Engineer: The target is a MerR family transcriptional regulator from Bacteroidota, possibly just one domain of it: MLINELSRRTGIPIATLRYYEGYGLITGRPDSSIRSNNYKHYDEETVALVEWIIEAKQAGFTLGEIKQWLNDWFNKRLSVSRKLEIVHKKIAEVDEKISQLRRLKKLLQRGIRDIENDVC

The starting binder is a nanobody: QLQLVESGGGLVQAGGSMRLSCAASGSRISGIVGWHRQAPGKQRELVAAILAGFMNYDDSVKGRFTISRDNTKNTVYLQMNSLKVEDTAVYYCARSGYFGIFVDYWGQGTQVTVSS

Numbering runs sequentially along each chain, without an antibody scheme. What does the site look like?

Analyst: It is mostly helical. The target offers aromatic residues (W52, F61, W69, W73, F74), aliphatic ones such as A48, L49, I66 and V87, and charges including E45, E51, E55 and K76. The nanobody meets it with all three CDR loops. Every structure and binding effect here is computed, not measured.

Engineer: What does G53→N do in the binder's CDR2?

Analyst: The glycine only grazes target E45. With asparagine, predicted binding is about the same, so the starting design remains our baseline, the best design so far. N53 rests against E45, but that contact appears to add little.

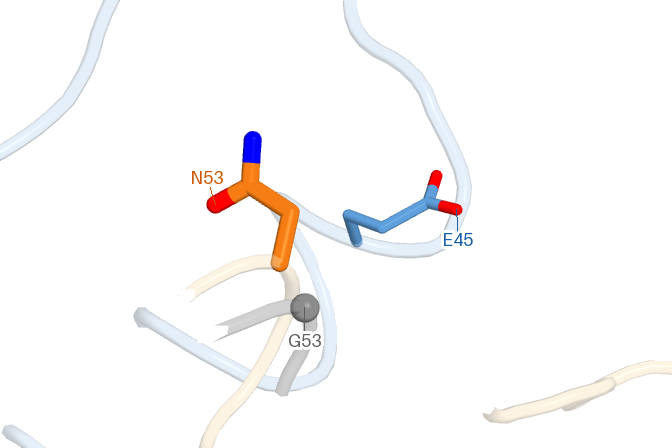
G53→N beside target E45, with the old residue in gray, the new one in orange and target residues in blue. In every panel, a dashed line is a polar contact in that particular model; the text follows the consensus of the predictions, so the two can differ.

Engineer: And Y98→T in CDR3?

Analyst: The tyrosine lies against target A59. The mutation is predicted to boost binding and becomes part of the baseline. T98 touches target A56 and F61 as well as A59, although binder I32 loses its contact with target W73. The smaller side chain may let the loop settle closer to this patch.

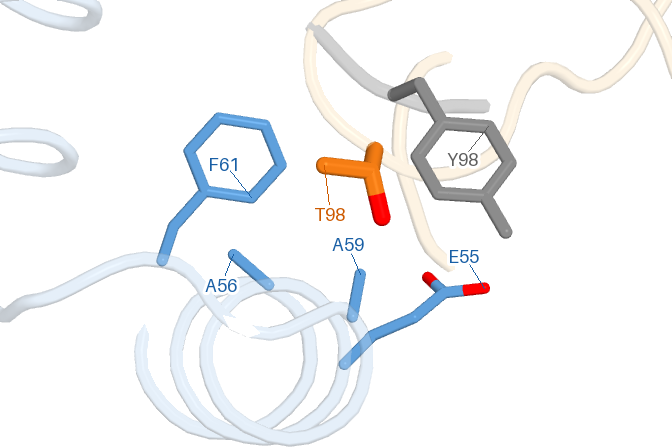
Y98→T with target E55, A56, A59 and F61.

Engineer: What about its neighbor, F99→M?

Analyst: The phenylalanine sits among target W52, F61, I66, W69 and I86, and its backbone hydrogen bonds to W69. Methionine ranks higher and is carried forward. It keeps the first four contacts and adds target A56, while I86 and the hydrogen bond drop out of this model. A flexible hydrophobic chain probably follows the pocket's shape better than a rigid ring.

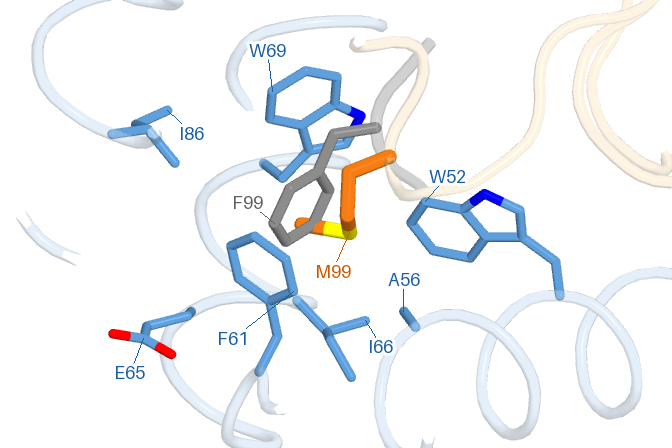
F99→M among target W52, A56, F61, E65, I66, W69 and I86.

Engineer: How does R95→N fare, also in CDR3?

Analyst: The arginine forms a salt bridge with target E55. Replacing it is expected to reduce affinity, so R95 stays. Asparagine makes no lasting contact with the target, presumably because it has neither the reach nor the positive charge to pair with that glutamate.

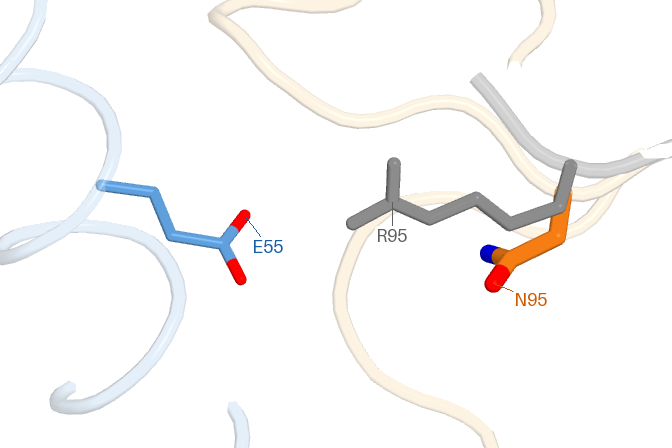
R95→N with target E55.

Engineer: What happens with A52→L in CDR2?

Analyst: The alanine nestles against target A48 and L49. Predicted binding is weaker with leucine, and the baseline keeps alanine. L52 touches target E45 and L49, but other contacts go: binder F54 leaves target L70, and target K76 loses both a hydrogen bond from the backbone of binder Y57 and a salt bridge with binder D59. The added bulk may push this whole stretch out of position.

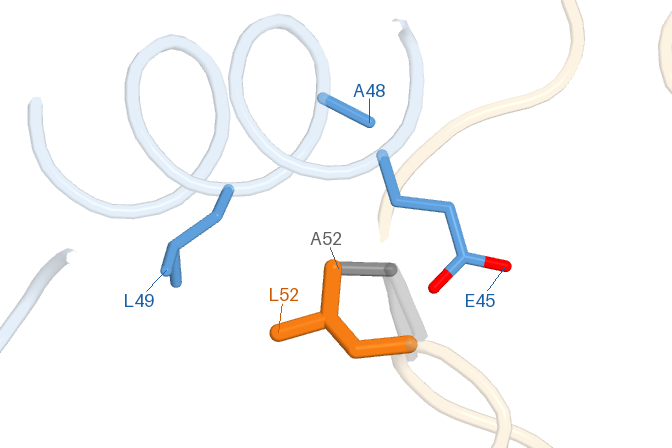
A52→L with target E45, A48 and L49.

Engineer: And L51→W, one residue earlier?

Analyst: The leucine contacts target W52 and W73. The predicted effect is strongly negative, so the mutation is dropped. The variant cannot be placed reliably on the target, which leaves no new contacts to interpret. Plausibly, there is too little room for an indole ring beside those two tryptophans.

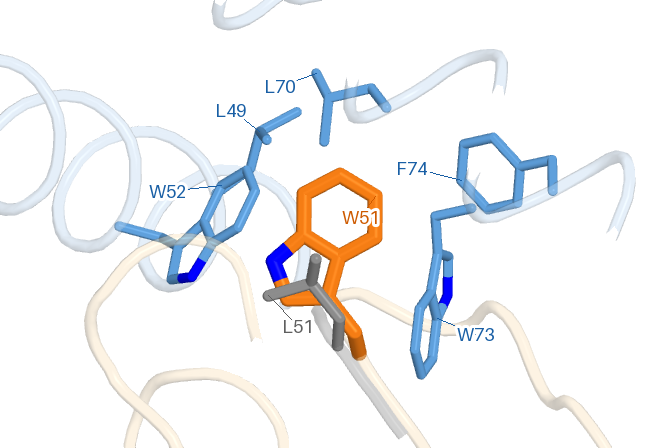
L51→W with target L49, W52, L70, W73 and F74.

Engineer: What does F54→L do in the same loop?

Analyst: The phenylalanine lies against target L70, W73 and F74. Leucine ranks about level, leaving the baseline as it is. It holds on to L70 and F74 but not W73, and binder D104 comes near the like charge of target E55. A smaller hydrophobic side chain seems able to do most of the ring's work.

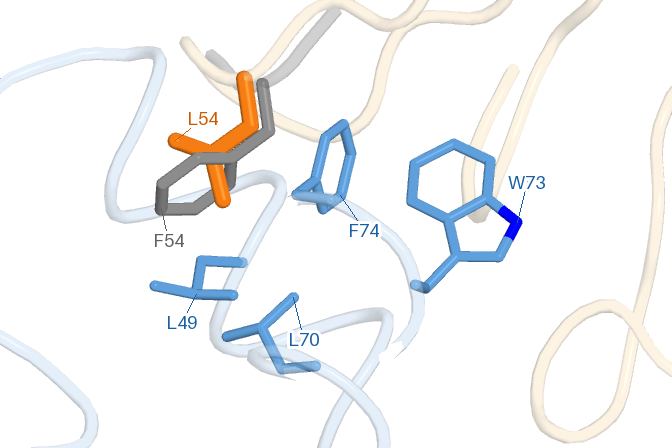
F54→L with target L49, L70, W73 and F74.

Engineer: Back in CDR3, what about M99→W?

Analyst: The methionine touches target W52, A56, F61, I66 and W69. Tryptophan is predicted to diminish binding, so M99 is retained. W99 contacts target F61, E65 and W69, with a backbone hydrogen bond to W69, but misses W52, A56 and I66. It is probably too large and stiff to sit where methionine does, which also fits methionine's advantage over phenylalanine.

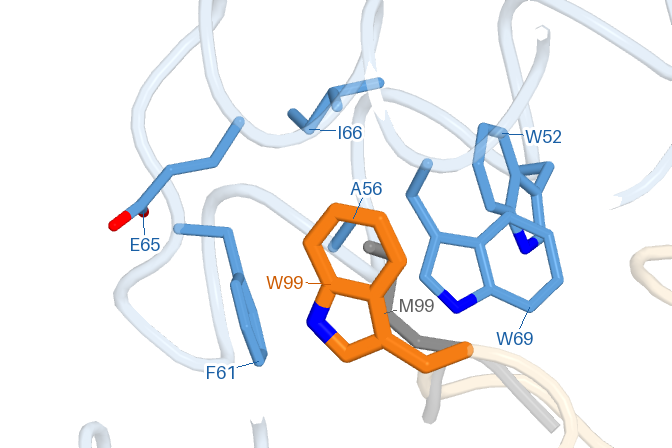
M99→W among target W52, A56, F61, E65, I66 and W69.

Engineer: How does F54→Y compare with the baseline?

Analyst: This CDR2 ring contacts target L70, W73 and F74. Adding a hydroxyl leaves predicted binding essentially unchanged, and phenylalanine stays. Tyrosine preserves all three contacts, and the backbone of binder G53 gains a hydrogen bond to target E45. Covering L70 and F74, as phenylalanine, leucine and tyrosine all do, may be enough here.

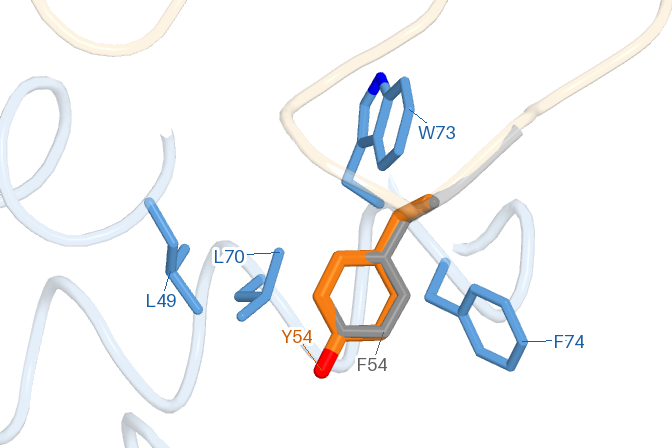
F54→Y with target L49, L70, W73 and F74.

Engineer: What about A52→R?

Analyst: This again replaces the CDR2 methyl group next to target A48 and L49. The variant ranks far lower and is set aside. No trustworthy bound arrangement emerges, so contacts cannot explain the drop. Given the leucine result, a long, charged side chain likely fails to fit.

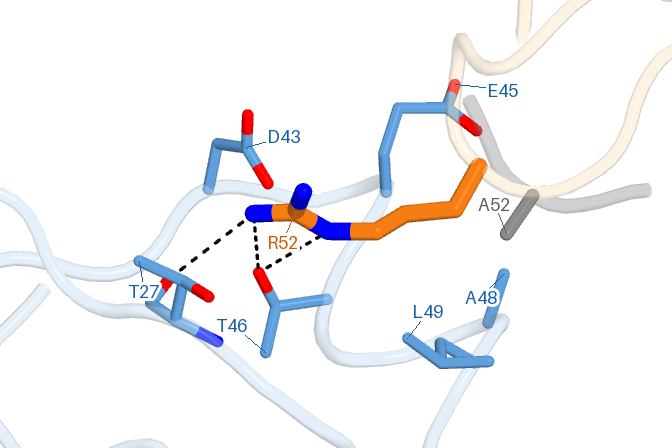
A52→R with target T27, D43, E45, T46, A48 and L49.

Engineer: And I101→F in CDR3?

Analyst: The isoleucine rests on target F61 and V87. The predicted effect is neutral, so the baseline is unchanged. Phenylalanine keeps both contacts and also reaches target I86. There seems to be room for a ring, but little reward for filling it.

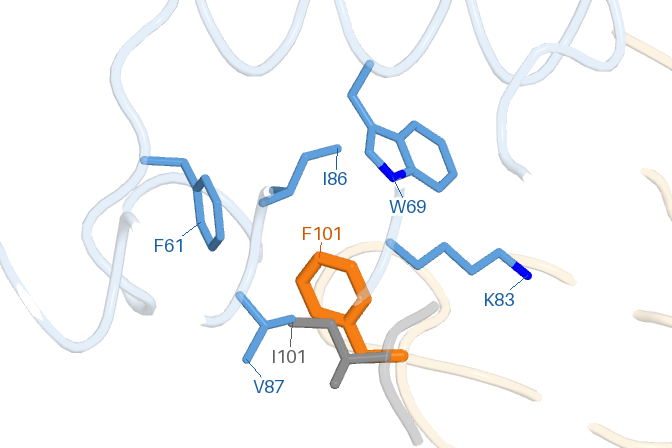
I101→F with target F61, W69, K83, I86 and V87.

Engineer: In CDR1, what does G31→Y do?

Analyst: The glycine lightly brushes target W52 and E55. Tyrosine is expected to reduce affinity and is not kept. Despite its size, it only skims target E51, W52 and E55, and binder F54 loses target L70. The loop may rely on glycine's small size or backbone freedom, and the ring offers little packing in return.

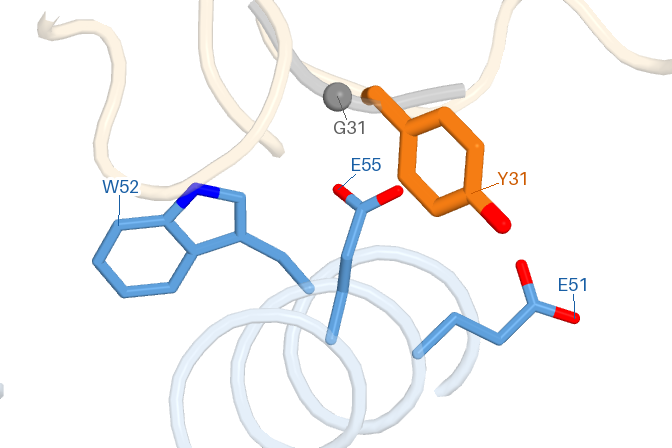
G31→Y with target E51, W52 and E55.

Engineer: How does A52→F turn out?

Analyst: The baseline's alanine sits against target A48 and L49. With phenylalanine, predicted binding is much weaker, so alanine remains. The ring touches both residues and target W52, but binder L51 loses its own contact with that tryptophan. Binder F54 also leaves target L70, and binder Y57 loses its backbone hydrogen bond to target K76. All three larger residues at this position rank lower, which suggests that CDR2 needs a small one to seat properly.

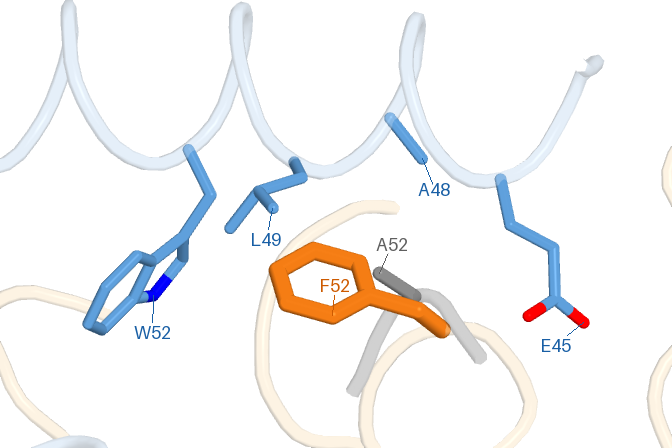
A52→F with target E45, A48, L49 and W52.

Engineer: What about the charge reversal D58→K in CDR2?

Analyst: The aspartate makes only glancing contact with target K76. Expected affinity hardly moves, and D58 stays. Lysine finds no stable partner on the target. In the baseline it is binder D59 that pairs with K76, which may be why the charge next door matters so little.

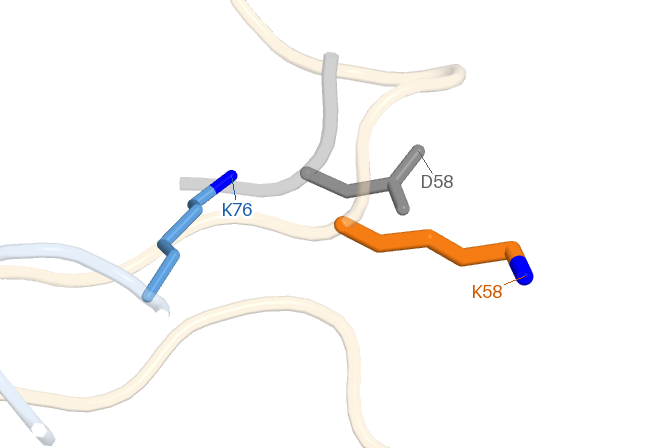
D58→K with target K76.

Engineer: And I50→P?

Analyst: This CDR2 isoleucine has just a marginal contact with target W73. Proline is predicted to diminish binding sharply and is not adopted. There is no dependable model of the complex to inspect. Because proline restricts the backbone and lacks an amide hydrogen, it may distort the strand that positions binder L51 and A52.

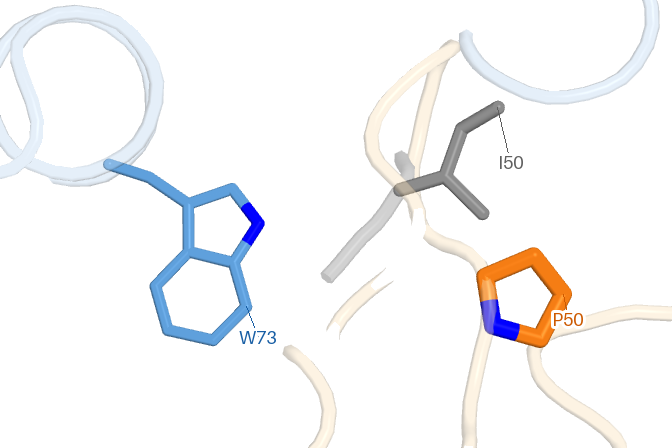
I50→P with target W73.

Engineer: What does G53→H do?

Analyst: The CDR2 glycine scarcely reaches target E45. The variant ranks alongside the baseline, which keeps glycine. Histidine lies against E45, and binder A49 picks up a contact with target W73. As with asparagine, the side chain appears to be accommodated without contributing much.

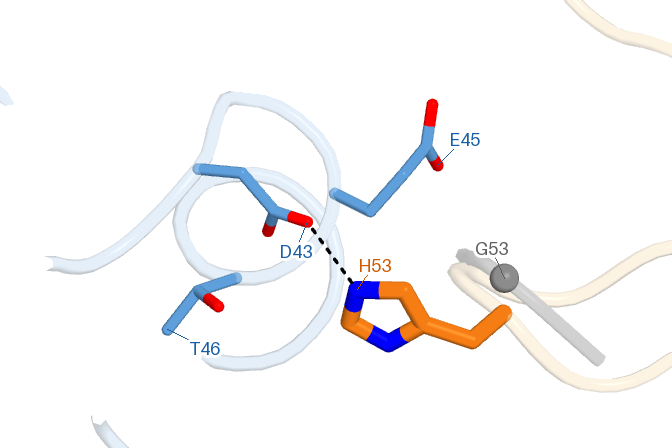
G53→H with target D43, E45 and T46.

Engineer: How about I101→L?

Analyst: The CDR3 isoleucine contacts target F61 and V87. Predicted binding is similar with its isomer, so I101 stays. Leucine retains only V87, while the backbone of binder G53 gains a hydrogen bond to target E45. Together with the phenylalanine variant, this suggests that the position accepts several hydrophobic shapes.

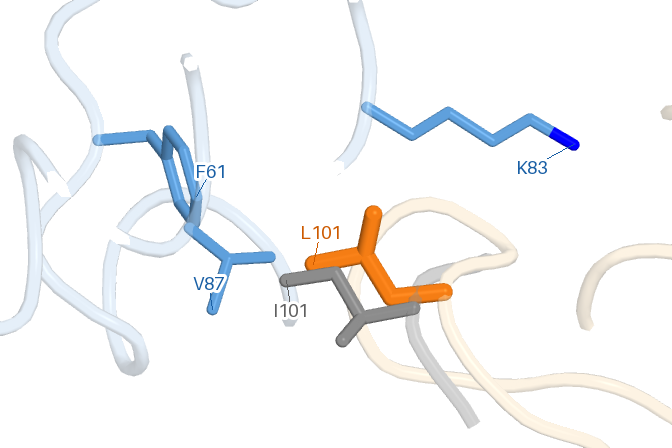
I101→L with target F61, K83 and V87.

Engineer: And S96→M in CDR3?

Analyst: The serine has no consistent contact with the target. Methionine is expected to enhance affinity, and this variant becomes the baseline. M96 reaches target W73, and binder I32 in CDR1 gains contacts with target W52, W73 and F74. In exchange, binder L51 and F54 lose W73, and binder A52 loses target L49. The methionine probably fills a gap and rearranges the packing around these aromatic residues.

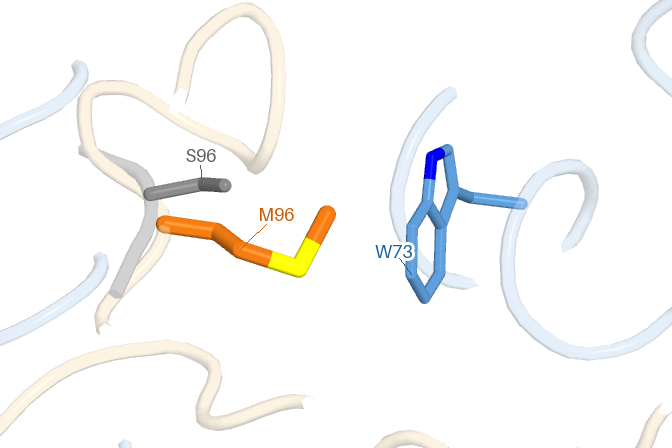
S96→M with target W73.

Engineer: Which design is best overall?

Analyst: The one carrying Y98→T, F99→M and S96→M: QLQLVESGGGLVQAGGSMRLSCAASGSRISGIVGWHRQAPGKQRELVAAILAGFMNYDDSVKGRFTISRDNTKNTVYLQMNSLKVEDTAVYYCARMGTMGIFVDYWGQGTQVTVSS

It ranks far higher than the start, and its interface is predicted with moderate confidence. In this model, binder T98 engages target E55 through a backbone hydrogen bond, and the backbone of binder M99 bonds to target W69.

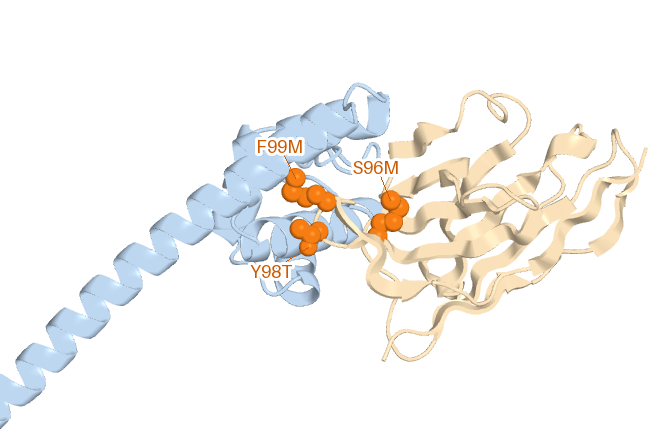
The final complex, with the target in pale blue, the binder in pale orange and side chains that differ from the start as orange spheres.

Engineer: So what does this target want from a binder?

Analyst: The predictions favor flexible hydrophobic side chains against its aromatic surface: binder M99 in the pocket of target W52, A56, F61, I66 and W69, and binder M96 on target W73. They prefer compact threonine to tyrosine at binder position 98. Binder I32 and L51 extend the packing over target W52 and F74, while binder positions 54 and 101 accept either aliphatic or aromatic residues.

Salt bridges complete the modelled interface. Binder R95 with target E55 is worth preserving. Binder R28 and D59 pair with target E51 and K76, respectively, though no variant mutates either. Binder positions 53 and 58 look tolerant.

The predictions argue against added bulk at binder G31, L51 and A52, against tryptophan at position 99, and against proline at position 50. A larger side chain can add a contact of its own while costing its neighbors several.